# Antibody Fv variants against a nonstructural protein from unclassified Microviridae

Target sequence: MQTKAVSVFDKKTGLYSDPFFVRHLGDALRQWDIVRKNPDTKYGKNPEDFDLFTVGVFDDESGELIKEKPQHIASGV

Starting Fv, heavy chain (HC) and light chain (LC), each numbered sequentially: VH: QVQLQHSGGGLEQPGGSLRISCAASGFTFSSYDMSWVRQAPGKGLQWVSTIEGGGGETHYADSVRGRFTVSRDTSKNMVYLQMNSLRVEDTALYYCVKIEFRNHFWGQGTLVTVSS VL: DIQMTQSPATLSVSPGETVTLSCRASQSVYEALAWYRHKAGQAPMILVSGASTRASGAPARFSGSGYGTEFTLTITSLQSEDFAVYYCLQILDYPYTFGQGTKVEVK

The predicted pose of the binder on its target:
């Protein structure tokens, strides 16, 4: 079974967050919409500073982390 | 380069079976979802099924669930659609598609005709 | 299931005109929307992904906008190859669903 590795890119620092893993990208988009709109999170305080990317795949049968070029899937605003 | 090459279309009678195939190249095949999309004559595009990368979890449109089976052979880089209990309304041009969020890659399509 | 509804069903226009096509989702699909041009006898051509990103190889006259439930595709200065059927597609959740299509035809 494979999960998608998703990371938040901080445009101010130029750094990607530690990835989180989702079965489907729709789940990542829903979760992102919640946090970018929540002013109590760093993402919701300055949502224009952040973008959401896919960065790879994790296979739970083999234990392999398969890297991919970062692919933009959502913006903070 | 992503390339998707179809084979296996043709003519069948209602209630019959047919398998169509798609050969994939230019990417790490086992890691990516592969989809089937069809267009019946005079109709719009309809998503048919997806097989996910890795564990191979499958998803189907309601109109084909229980009759069609999507599968893959990672050693041959092949995606298959096994179509059983065919109906006239399954007549369509069938495309295999690699759907990513930013990039969608389409095969040329193969025609499946179901008629008496 | 997420229903995608396109309008208008048919649009009659002259070459060189600017047109706007609409796509409405029955629930939010966020940015998970693509636009296609489909000419008879060819595979569909992706024009826009992620609601607003022009696809590689798509002519610059195509632009997309929208978020959530309301999306538009704008075609500036229609060319002869643009008289075709256009589809929106949501890829947020299974089943993936297309709109019913907008036919753009010569007046």
């Amino acid at each position: 079974m494979q999960t998608k590795a998703v990371s938040v890119f901080d445009k101010k620092t130029g750094l990607y967050s530690d990835p989180f893993f989702v079965r489907h990208l729709g789940d990542a988009l829903r979760q992102w919409d919640i946090v970018r709109k929540n002013p109590d999170t760093k993402y919701g305080k300055n949502p224009e500073d952040f973008d959401l990317f896919t960065v790879g795949v994790f296979d739970d049968e083999s234990g392999e982390l398969i890297k991919e070029k970062p692919q933009h899937i959502a913006s903070g605003v | 380069q992503v390339q998707l090459q179809h084979s296996g279309g043709g003519l069948e009678q209602p209630g019959g079976s047919l398998r169509i195939s798609c050969a994939a190249s230019g990417f790490t095949f086992s890691s990516y979802d592969m989809s089937w999309v069809r267009q019946a004559p005079g109709k719009g595009l309809q998503w048919v099924s997806t097989i996910e990368g890795g564990g191979g979890e499958t998803h189907y449109a309601d109109s084909v669930r229980g009759r069609f089976t999507v599968s893959r052979d990672t050693s041959k880089n092949m995606v298959y659609l096994q179509m059983n209990s065919l109906r006239v309304e399954d007549t369509a041009l069938y495309y295999c598609v690699k759907i990513e969020f930013r990039n969608h890659f389409w095969g040329q399509g193969t025609l499946v005709t179901v008629s008496s | 299931d997420i229903q995608m509804t396109q309008s208008p069903a048919t649009l009659s226009v002259s070459p060189g005109e600017t047109v706007t096509l609409s796509c409405r989702a029955s629930q939010s699909v966020y940015e998970a929307l693509a636009w296609y041009r489909h000419k008879a006898g060819q595979a569909p051509m992706i024009l826009v992904s992620g609601a607003s990103t022009r696809a590689s190889g798509a002519p610059a006259r195509f632009s997309g906008s929208g978020y959530g439930t309301e999306f538009t595709l704008t075609i500036t200065s229609l060319q002869s190859e643009d008289f075709a059927v256009y589809y929106c597609l949501q890829i947020l959740d299974y089943p993936y669903t297309f709109g019913q299509g907008t036919k753009v035809e010569v007046k």

Nothing was tested at the bench, so all structures and binding effects are model predictions.

## Variant 1

HC R102->N, in CDR-H3, was superior to the starting design by the score. Asparagine kept the packing on target Q71 and the backbone hydrogen bond to target H72, losing arginine's other bond to H72. Elsewhere, framework residue LC Y67 gained a hydrogen bond to target K37. A compact amide apparently sufficed along this strand, and the variant became the template.

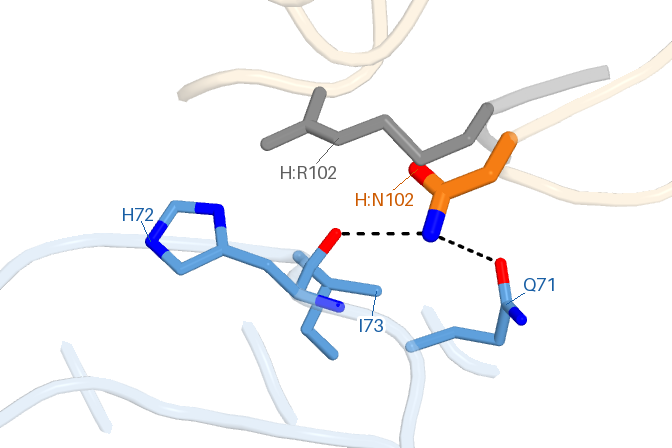
HC R102->N beside target Q71, H72 and I73, with the old side chain gray, the new one orange and the target blue. Only one of the repeated predictions is pictured each time, with dashes for its possible hydrogen bonds; the discussion ignores those that don't recur across predictions.

## Variant 2

LC L92->N, in CDR-L3, scored as inferior. Leucine had packed on target G26 and R30; asparagine instead hydrogen-bonded through its backbone to target H24. LC Y94 and Y96 gained contacts with H24, but the LC D93 salt bridge to target R30 and the LC Y67 bond to target K37 disappeared. Lost nonpolar packing may have contributed, and the template stayed.

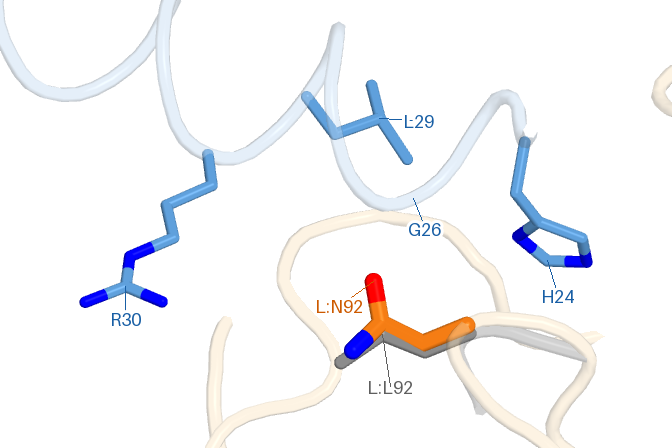
LC L92->N near target H24, G26, L29 and R30.

## Variant 3

LC L92->F proved superior and became the template. Like asparagine, phenylalanine made the backbone bond to target H24, with LC Y94 and Y96 engaging that histidine and the LC D93 salt bridge lost. However, it still packed on target G26. Glycine leaves a helix surface exposed, which a flat nonpolar ring probably covered well.

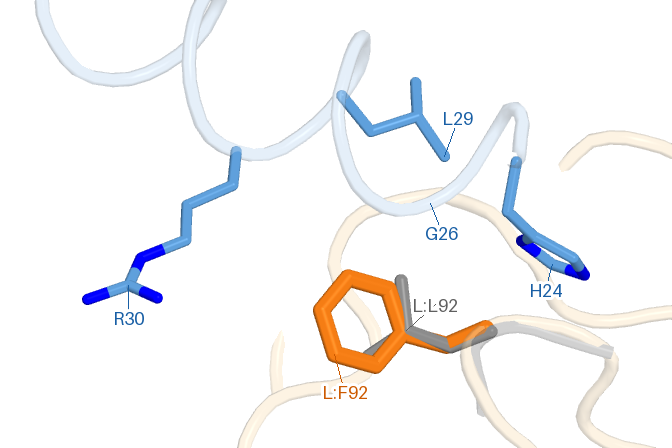
LC L92->F near target H24, G26, L29 and R30.

## Variant 4

Together, HC Y32->H and LC S52->T were superior by the score, and both were carried forward. In CDR-H1, tyrosine's hydrogen bond to target E68 gave way to a faint histidine contact. LC position 52, in CDR-L2, had no steady contact either way. The contacts did not explain the gain.

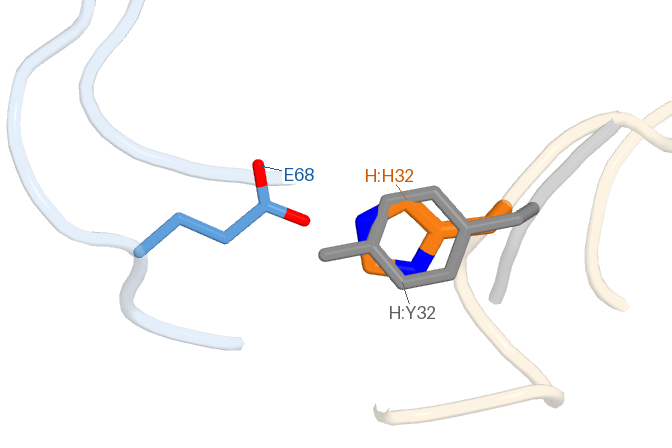
HC Y32->H beside target E68.

## Variant 5

The reversal HC H32->Y, paired with HC G54->P, was inferior to the template. Tyrosine, like histidine, only grazed target E68, while proline packed on target Q2, which glycine had merely brushed. Proline may have constrained CDR-H2, though the reversal could also have been responsible.

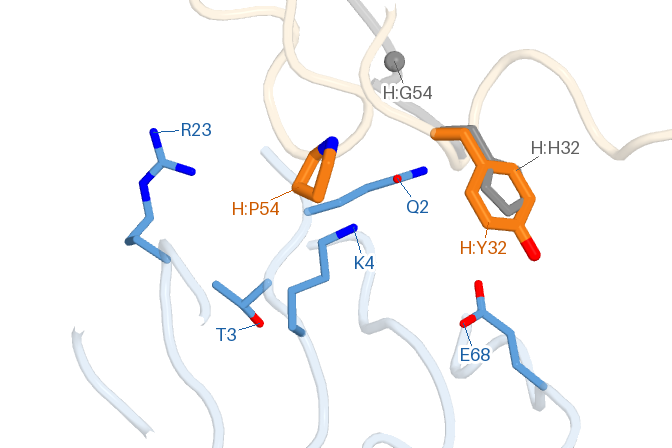
HC G54->P and H32->Y with target Q2, T3, K4, R23 and E68, the old binder laid onto the new pose.

## Variant 6

HC G54->N with HC E57->I scored about level with the template, which was retained. Asparagine brushed target M1, Q2, D59 and E61, where glycine had grazed only Q2. Isoleucine replaced a salt bridge to target R23 with faint contacts to M1 and R23. That bridge may have been dispensable, or the two CDR-H2 changes offset each other.

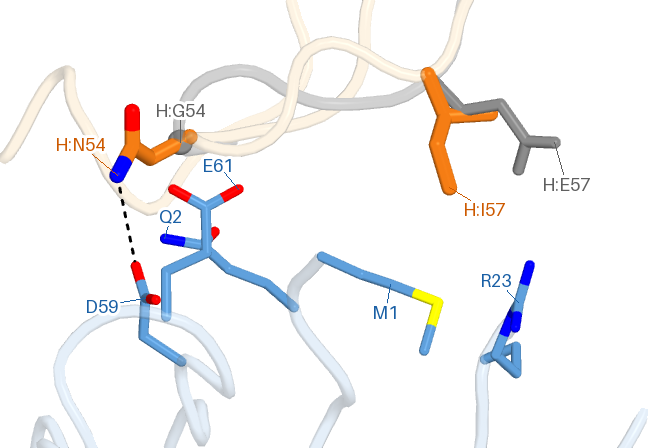
HC G54->N and E57->I among target M1, Q2, R23, D59 and E61.

## Variant 7

Combining HC H32->N and HC E52->W gave a far inferior score. The complex could not be modelled reliably. HC H32 had only skimmed target E68, whereas HC E52 had formed a salt bridge with target R23, so swapping that acid for a bulky ring was the likelier, though unisolated, cause.

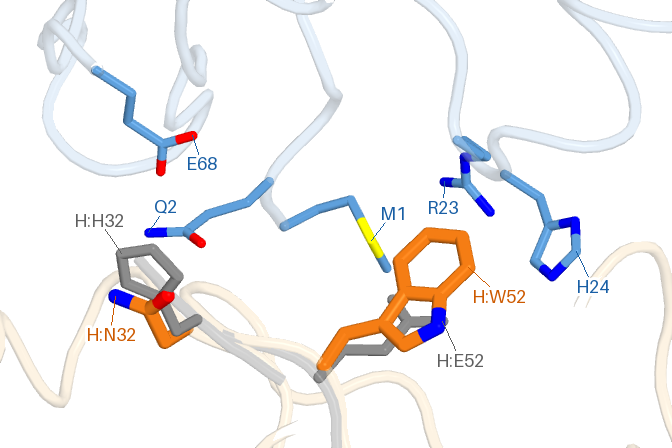
HC E52->W and H32->N with target M1, Q2, R23, H24 and E68.

## Variant 8

HC F101->Y plus LC F92->T was far inferior by the score. In CDR-H3, phenylalanine had packed on target L25, L29 and I73; tyrosine lost L29 but hydrogen-bonded to the I73 backbone. Threonine traded the target H24 bond and G26 packing for a backbone-to-backbone bond with G26. The new polar contacts seemed poor substitutes for nonpolar packing.

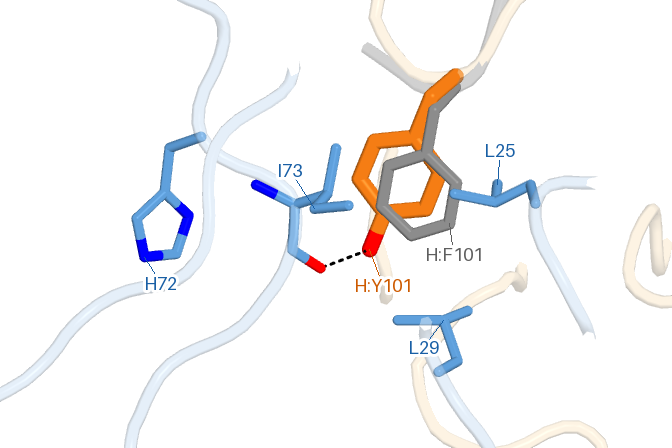
HC F101->Y beside target L25, L29, H72 and I73.

## Variant 9

The score placed LC Y96->N, in CDR-L3, as inferior. Tyrosine had both packed on and hydrogen-bonded to target H24. Asparagine made no lasting contact, presumably being too short to reach.

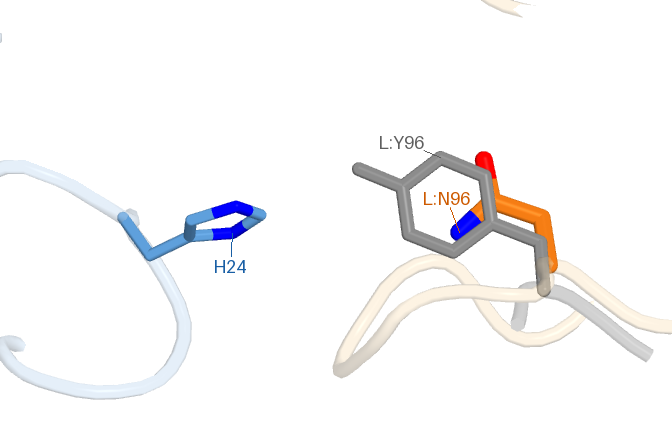
LC Y96->N near target H24.

## Variant 10

HC N103->S with LC I91->R came out far inferior, and no dependable pose emerged. HC N103 had hydrogen-bonded to target Q71, while LC I91 had lightly touched target H24. A long, charged arginine might have disturbed CDR-L3, but the changes were not tested separately.

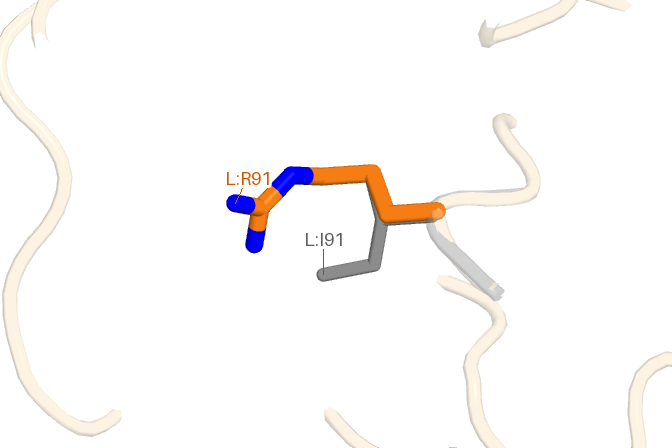
LC I91->R laid onto the earlier design's pose, with no target residue close enough to draw.

## Variant 11

On its own, LC F92->H was far inferior to the template. Phenylalanine had covered target G26 and bonded through its backbone to target H24; with histidine, the binder's placement became uncertain. A ring alone seemed insufficient, suggesting that size and nonpolar character mattered here.

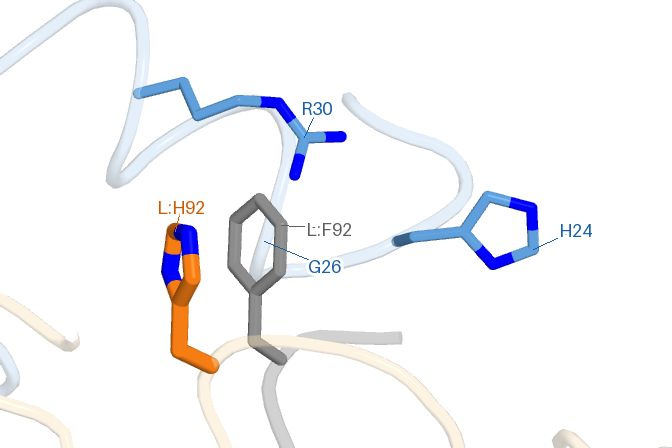
LC F92->H near target H24, G26 and R30.

## Variant 12

HC F101->Y, this time with LC Y30->F, yielded an inferior score. The new tyrosine kept all the packing on target L25, L29 and I73 and added the I73 backbone bond. In CDR-L1, phenylalanine preserved the packing on target L29, R30 and D33. With no contact lost, the decline was unexplained, although burying a hydroxyl at HC position 101 may have been costly in both variants that tried it.

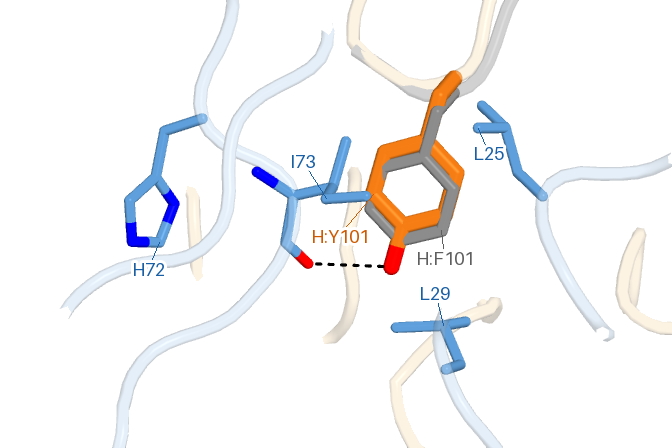
HC F101->Y beside target L25, L29, H72 and I73.

## Variant 13

HC N103->D and LC E31->N were jointly superior, forming the new template. Aspartate lost the hydrogen bond to target Q71 and made no steady contact. In CDR-L1, asparagine exchanged a salt bridge with target R36 and packing on A74 for a hydrogen bond to the target I73 backbone. A short amide may have suited this strand, but neither change could be credited alone.

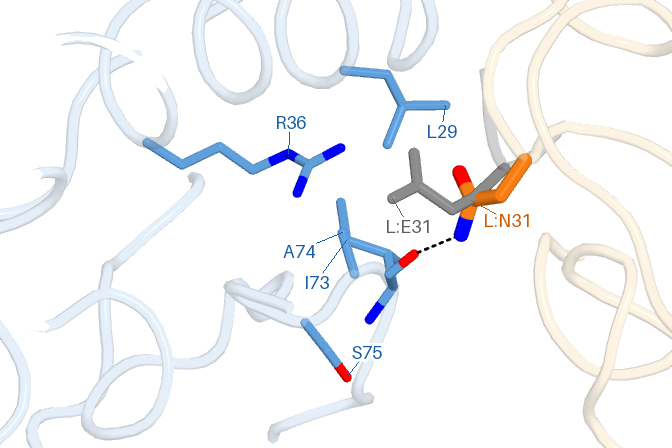
LC E31->N among target L29, R36, I73, A74 and S75.

## Variant 14

With HC S30->G and HC N102->L, the score was far inferior, and the model found no convincing pose. Serine had bonded through its backbone to target Q2, and asparagine to the target H72 backbone. Leucine's side chain cannot hydrogen-bond, and glycine may have loosened CDR-H1; either could have mattered.

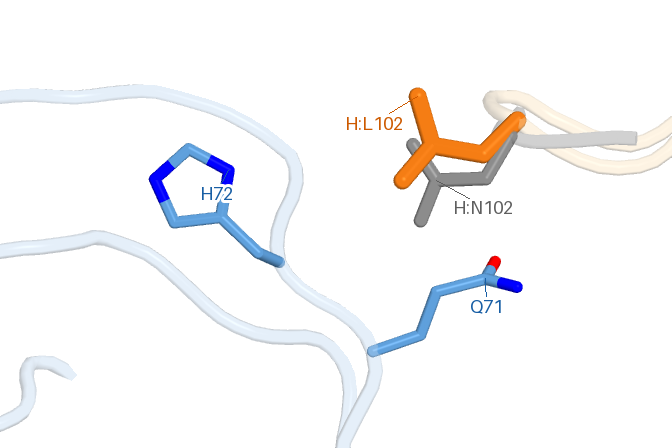
HC N102->L beside target Q71 and H72.

## Variant 15

HC E57->L alongside HC N102->Y was inferior by the score. Leucine packed on target M1 instead of bridging to target R23. Tyrosine kept the target H72 backbone bond, added another bond to H72, and packed on Q71, H72 and I73. Since losing that bridge had been tolerated in variant 6, bulk at HC position 102 was a plausible, unproven cause.

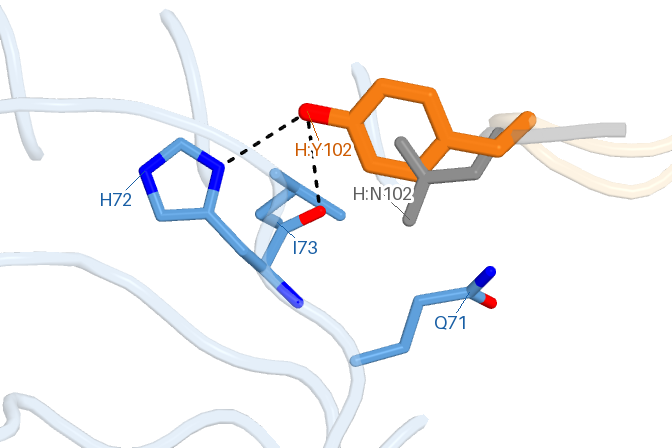
HC N102->Y beside target Q71, H72 and I73.

## Final design

Variant 13 was the best overall, far superior to the start by the score, with a confidently predicted interface. It carried HC Y32->H, R102->N and N103->D, and LC E31->N, S52->T and L92->F.

Final sequence: VH: QVQLQHSGGGLEQPGGSLRISCAASGFTFSSHDMSWVRQAPGKGLQWVSTIEGGGGETHYADSVRGRFTVSRDTSKNMVYLQMNSLRVEDTALYYCVKIEFNDHFWGQGTLVTVSS VL: DIQMTQSPATLSVSPGETVTLSCRASQSVYNALAWYRHKAGQAPMILVSGATTRASGAPARFSGSGYGTEFTLTITSLQSEDFAVYYCLQIFDYPYTFGQGTKVEVK

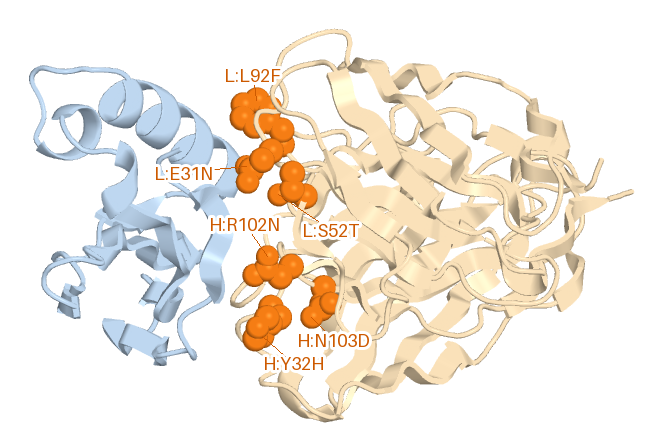
The final complex, with the target pale blue, the binder pale orange and side chains differing from the start as orange spheres.

## What the predictions favored

The predictions favored aromatic side chains against the target's helix and neighboring residues: HC F101 on L25, L29 and I73, LC F92 on G26, LC Y30 on L29, R30 and D33, and LC Y94 and Y96 on H24. Short amides, HC N102 and LC N31, bonded to the target backbone at H72 and I73. Acidic HC D33 paired with target K4, and HC E52 and E57 with target R23, while LC Y67 hydrogen-bonded to target D33 and R36.

The clearest things to avoid were smaller polar residues at LC positions 92 and 96. Tyrosine at HC 101, leucine or tyrosine at HC 102, tryptophan at HC 52, proline at HC 54 and arginine at LC 91 were also disfavored, though only in paired changes. Extra contacts alone did not ensure better predicted binding.